# Substitutions in a minibinder against a GyrI-like protein

The target was the GyrI-like small molecule binding domain-containing protein from Lacticaseibacillus manihotivorans.

Target sequence: MANSWRQTDKQYYFPKGVAQLTLPKTNYIALTGIGDPNQLAFSRDIEALYPLAYTLRALLKNAADPYVYSVYPLEGVWTTTDGSRGANLNKAALVYRLMIKQPDQVTPELFKQAQAIAIEKKGLSKLSKITFEQLPEAEIVQAIHIGSFDTESDTFAKMDAYIADHRLKRVPIVEAYWHREVYLSDFRRVAEAKRKTLLRYRVEK

Starting binder sequence: RRRKTLFELYRIFAGAMAEVGSDDASDAAMRFRSESREAHLQGRDFRLSSRMRNADGEEIEIVIENFS

All structures and binding outcomes below were computed predictions, not laboratory measurements.

Mutant 1. Changing the binder's Met30 to Gly and Val63 to Thr gave a poorer predicted binder than the starting design. Neither version was placed confidently on the target, so contacts could not explain this. Glycine tends to destabilize helices and may have done so in helix 2, but the substitution in strand 2 could also have contributed.

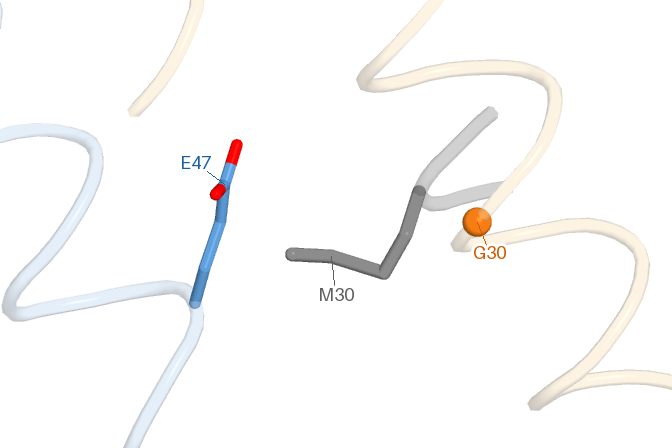
Met30 to Gly near target Glu47, with the old side chain in gray, the new one in orange and the target in blue. Here and below, any dashes link polar atoms that lie close in one sampled model; the discussion ignores those that don't recur across predictions.

Mutant 2. Glu19 to Asp in the binder's helix 1, with Arg37 to Gln in helix 2, left predicted binding about the same. One substitution shortened an acidic side chain and the other removed a positive charge. The binder's placement remained uncertain, and neither was kept.

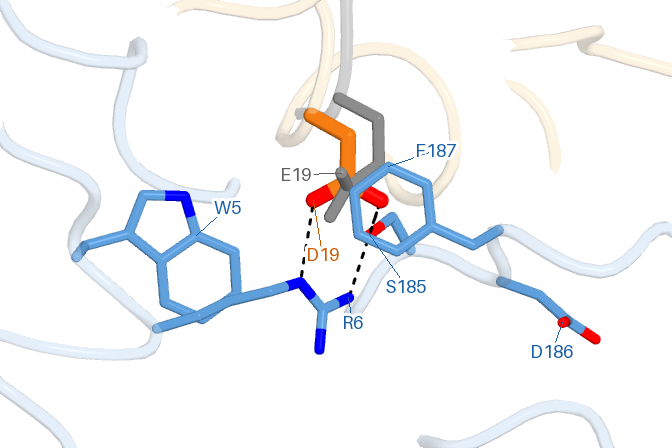
Glu19 to Asp, with target Trp5, Arg6 and Phe187.

Mutant 3. With Ala18 to Leu in helix 1 and Glu58 to Asp in strand 2, the binder was predicted to bind more weakly than the starting design. There was no reliable interface from which to judge the bulkier hydrophobic residue or the shorter acid.

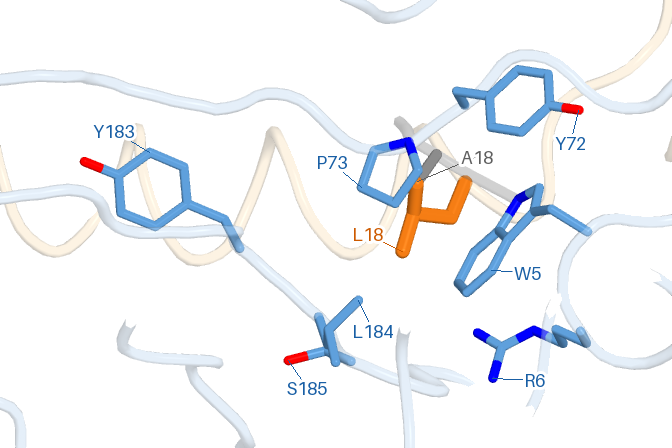
Ala18 to Leu, with target Trp5, Pro73, Tyr183 and Leu184.

Mutant 4. Lys4 to Leu, in the binder's opening loop, made no appreciable difference to predicted binding. Exchanging a charge for a hydrophobic side chain still left the binder without a defined position on the target, and the substitution was dropped.

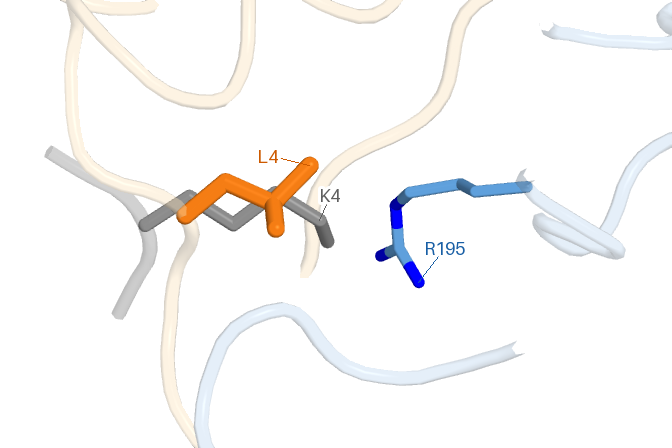
Lys4 to Leu, with target Arg195.

Mutant 5. Arg11 to Tyr in the binder's helix 1 produced a poorer predicted binder. An aromatic ring replaced a flexible, positively charged side chain, but the modelled complex was too uncertain to show why this mattered.

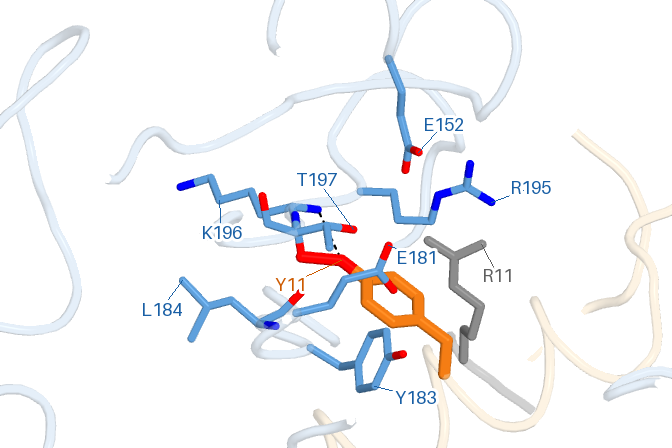
Arg11 to Tyr, with target Glu152, Glu181 and Tyr183.

Mutant 6. Glu8 to Phe and Ala16 to Lys, both in the binder's helix 1, weakened predicted binding. The helix became bulkier and more positive, again without trustworthy contacts to interpret. The starting sequence remained the best design so far.

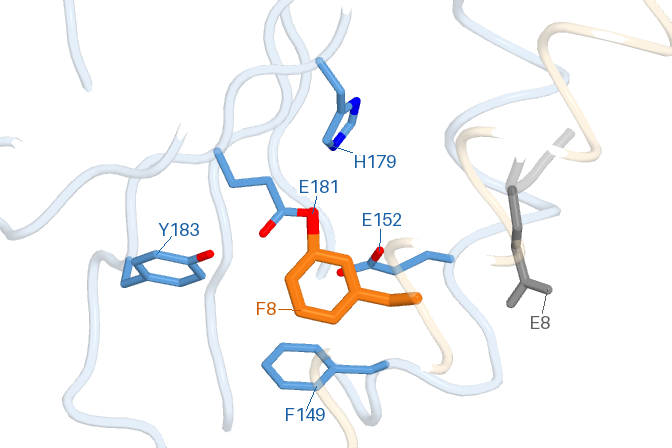
Glu8 to Phe, with the old binder superimposed on the new pose beside target Phe149, Glu152 and Tyr183.

Mutant 7. Ile60 to Val in the binder's strand 2 gave a better predicted binder. The design now adopted a defined position, with Val60 resting against target Phe187. Valine preserves the branched, hydrophobic character that suits a strand while being one carbon smaller, which may have eased the fit beside the ring. This became the best design so far.

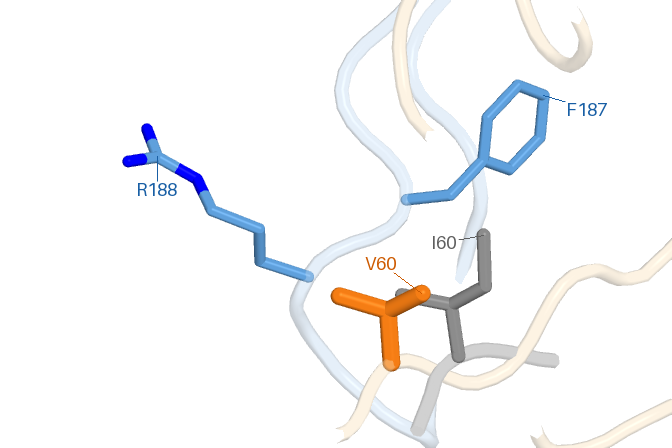
Ile60 to Val, with target Phe187 and Arg188.

Mutant 8. After Tyr10 to Thr in helix 1 and Arg33 to Phe in helix 2, the binder was predicted to bind much more tightly. Tyr10 had lain against target Ser43, Ile46 and Glu47, hydrogen bonding to the last. Thr10 gave up Glu47 and added target Phe42. Phe33 kept Arg33's contact with target Glu47 and also reached Ser43. Elsewhere, binder Met30 gained packing against target Glu47 and Tyr50, and binder Arg37 gained a hydrogen bond to Ser43, while binder Met17 and Ala18 lost contact with target Tyr54 and Trp5, respectively. The smaller residue at position 10 and the ring at 33 may have let helix 2 settle against the target's helix, although their effects were not separated. Both were carried forward.

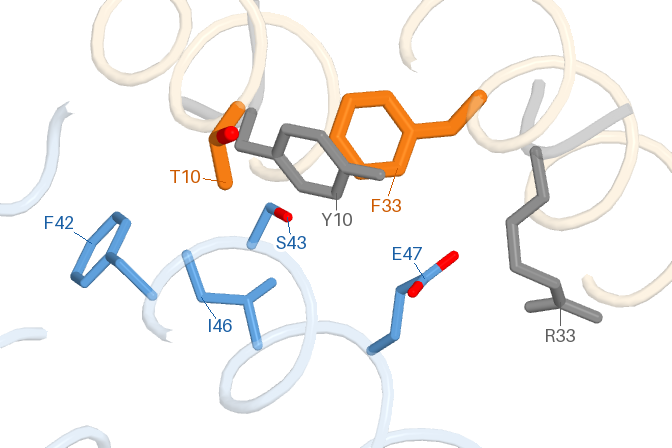
Tyr10 to Thr and Arg33 to Phe, with target Phe42, Ser43, Ile46 and Glu47.

Mutant 9. Arg37 to Asn in the binder's helix 2 yielded a far poorer predicted binder. Arg37 had formed a salt bridge with target Glu47 and a hydrogen bond with Ser43. The shorter, neutral Asn37 lost both, although it still touched target Leu40 and hydrogen bonded to Glu47. Arginine's reach and charge therefore appeared important, and it was retained. Glutamine had been tolerated here in mutant 2, plausibly because that binder had no settled interface to disrupt.

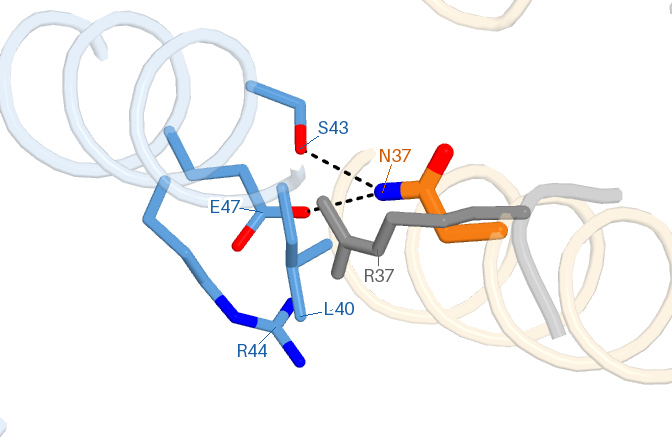
Arg37 to Asn, with target Leu40, Ser43, Arg44 and Glu47.

Mutant 10. A binder carrying Arg2 to Lys in the opening loop and Val20 to Ile in helix 1 was predicted to bind about as well as the best design so far. Arg2's salt bridge to target Asp150 disappeared, and Ile20, like valine, only grazed target Tyr54. The salt bridge may have contributed little, or a new contact between binder Ala16 and target Phe187 may have offset its loss. Neither substitution was adopted.

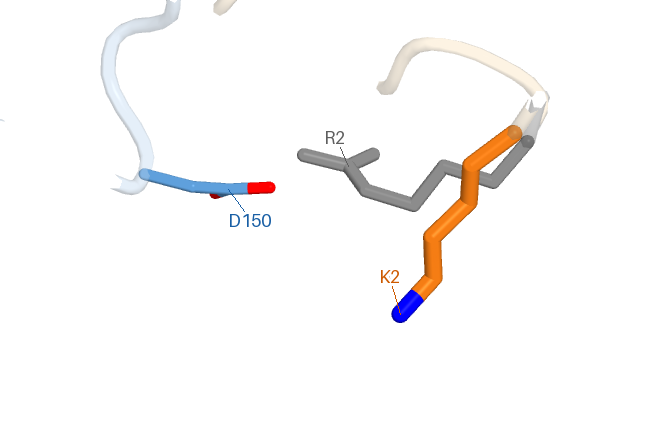
Arg2 to Lys, with target Asp150.

Mutant 11. Ala18 to Leu, this time alone, made a poorer predicted binder and was discarded. Binder Ala18 had touched target Pro73 and hydrogen bonded through its backbone to Arg6. Leucine added contacts with target Trp5 and Leu184 but lost that bond. Other contacts formed with target Tyr54 and Lys122, yet binder Ala14 separated from target Tyr183, and binder Met30 from Tyr50. The extra bulk probably shifted the helices away from a more favorable arrangement.

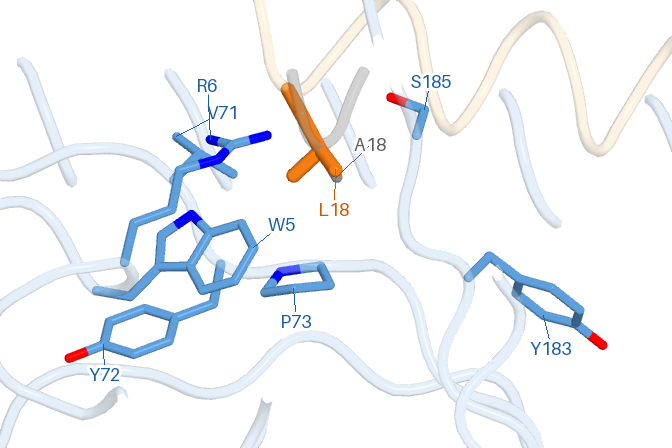
Ala18 to Leu, with target Trp5, Arg6, Pro73 and Tyr183.

Mutant 12. Leu6 to Ala and Thr10 to Ile, both in the binder's helix 1, gave a design predicted to bind more weakly. Ala6 touched target Asn38 in place of Ser43, while binder Phe7 lost its contact with Asn38. Ile10 met the same target residues as threonine. Reduced packing at position 6 or a larger, nonpolar residue at 10 could have been responsible, and neither was kept.

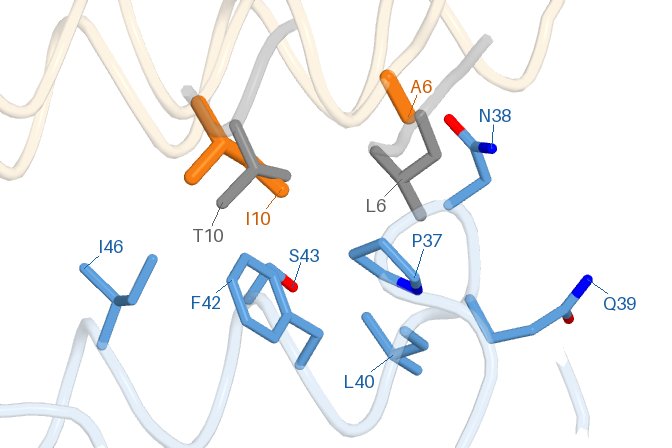
Leu6 to Ala and Thr10 to Ile, with target Asn38, Phe42, Ser43 and Ile46.

Mutant 13. Asp23 to Asn and Ser26 to Phe in the binder's helix 2 produced a better predicted binder. Position 23 exchanged its salt bridge with target Arg57 for hydrogen bonds to that residue and the Tyr54 backbone. Ser26 had touched only target Tyr54, whereas Phe26 spanned Tyr50, Pro51 and Tyr54, a ring-rich surface suited to an aromatic side chain. Binder Met17 also regained Tyr54 and binder Leu6 reached target Leu40, although contacts with target Glu152 and Ile46 were lost. Broader packing and the new hydrogen bonds may each have helped. The pair entered the best design so far.

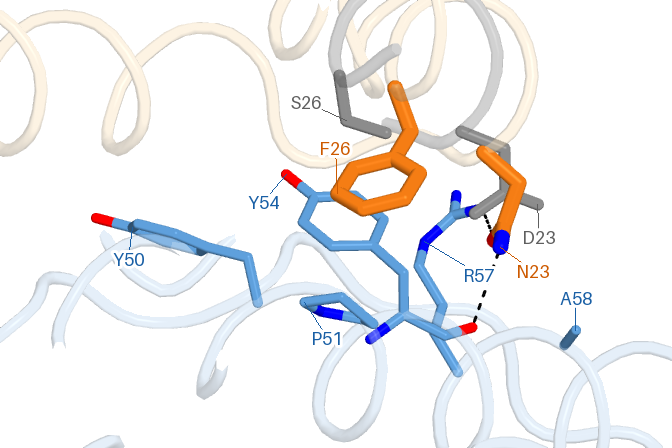
Asp23 to Asn and Ser26 to Phe, with target Tyr50, Pro51, Tyr54 and Arg57.

Mutant 14. With Lys4 to Arg in the opening loop and Met17 to Ser in helix 1, the binder was predicted to bind far more weakly. Position 4 lost only a marginal contact with target Glu192. Met17 had packed against target Tyr50 and Tyr54, whereas Ser17 kept Tyr50 but met Tyr54 only through a backbone hydrogen bond. Binder Gly21 also lost its backbone hydrogen bonds to target Tyr54 and Val71. Removing the long hydrophobic side chain was a plausible cause, though it was not tested alone. Both substitutions were rejected.

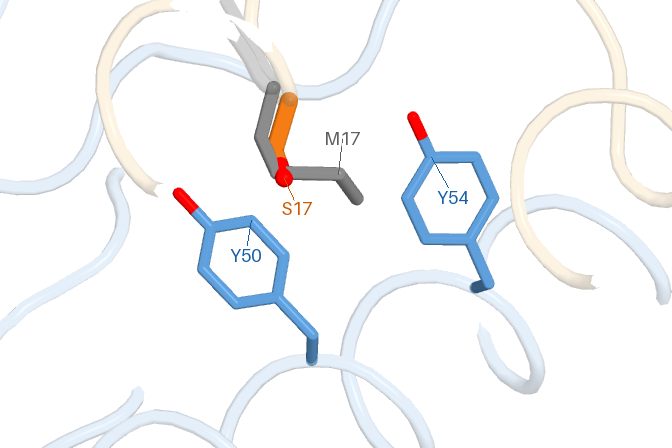
Met17 to Ser, with target Tyr50 and Tyr54.

Mutant 15. Phe7 to Ser in helix 1 and Ser22 to Met in the following loop gave a poorer predicted binder. Binder Ser7 still touched target Pro37 and Asn38 but lacked phenylalanine's aromatic contacts with Phe42 and Trp78. Ser22 had only brushed target Tyr54 and Arg57. Met22 made a backbone hydrogen bond to Tyr54, while neighboring Asn23 lost its bonds to both. Either disruption could have accounted for the result, and neither substitution was retained.

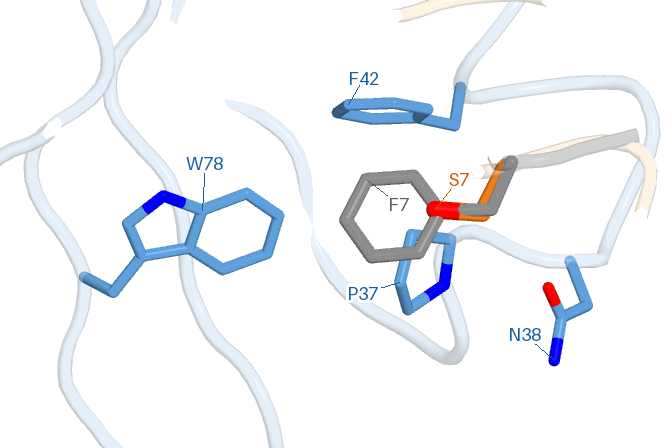
Phe7 to Ser, with target Pro37, Asn38, Phe42 and Trp78.

Mutant 16. His40 to Tyr in the binder's helix 2 left predicted binding essentially unchanged and was not adopted. Neither ring made lasting contact with the target, which probably explained the tolerance.

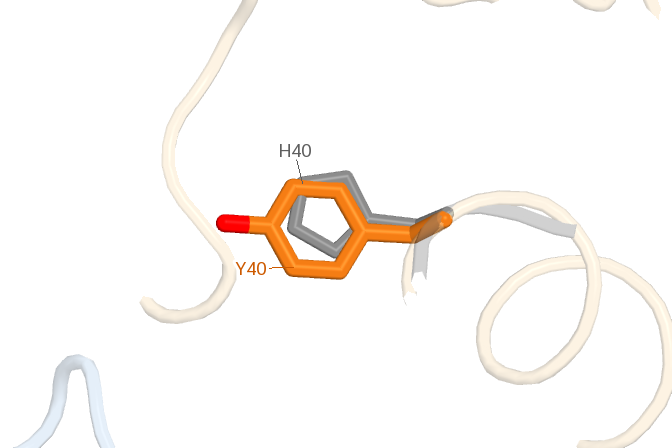
His40 to Tyr, with no target residue near enough to be drawn.

Mutant 13 was the best design overall and a far better predicted binder than the start, with a confidently modelled interface. It carried Tyr10 to Thr, Asp23 to Asn, Ser26 to Phe, Arg33 to Phe and Ile60 to Val.

Final binder sequence: RRRKTLFELTRIFAGAMAEVGSNDAFDAAMRFFSESREAHLQGRDFRLSSRMRNADGEEVEIVIENFS

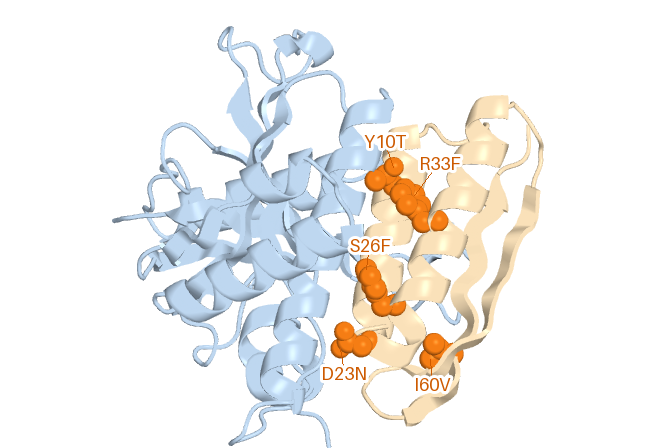
The final complex, with the target in pale blue, the binder in pale orange and side chains that differ from the start as orange spheres.

The predictions favored a binder whose two helices covered the target from Pro37 to Arg57. Large hydrophobic side chains suited its aromatic patches: binder Phe7 against target Phe42 and Trp78, and binder Met17, Phe26 and Met30 around target Tyr50 and Tyr54. Polar support came from binder Asn23 and the Gly21 backbone near target Tyr54 and Arg57, and from a long, positive side chain at binder position 37 reaching target Ser43 and Glu47. Compact Thr10 paired with aromatic Phe33 was preferred beside target Ser43, as was valine over isoleucine at binder position 60, although Val60's target contact did not persist in the final complex.

Single substitutions argued against a bulky residue at binder position 18 and a short, neutral one at 37. Paired substitutions suggested, less directly, keeping Leu6 with Thr10 and avoiding small polar residues at 7 and 17. The conservative changes at positions 2 and 20, and the ring exchange at 40, offered no predicted gain.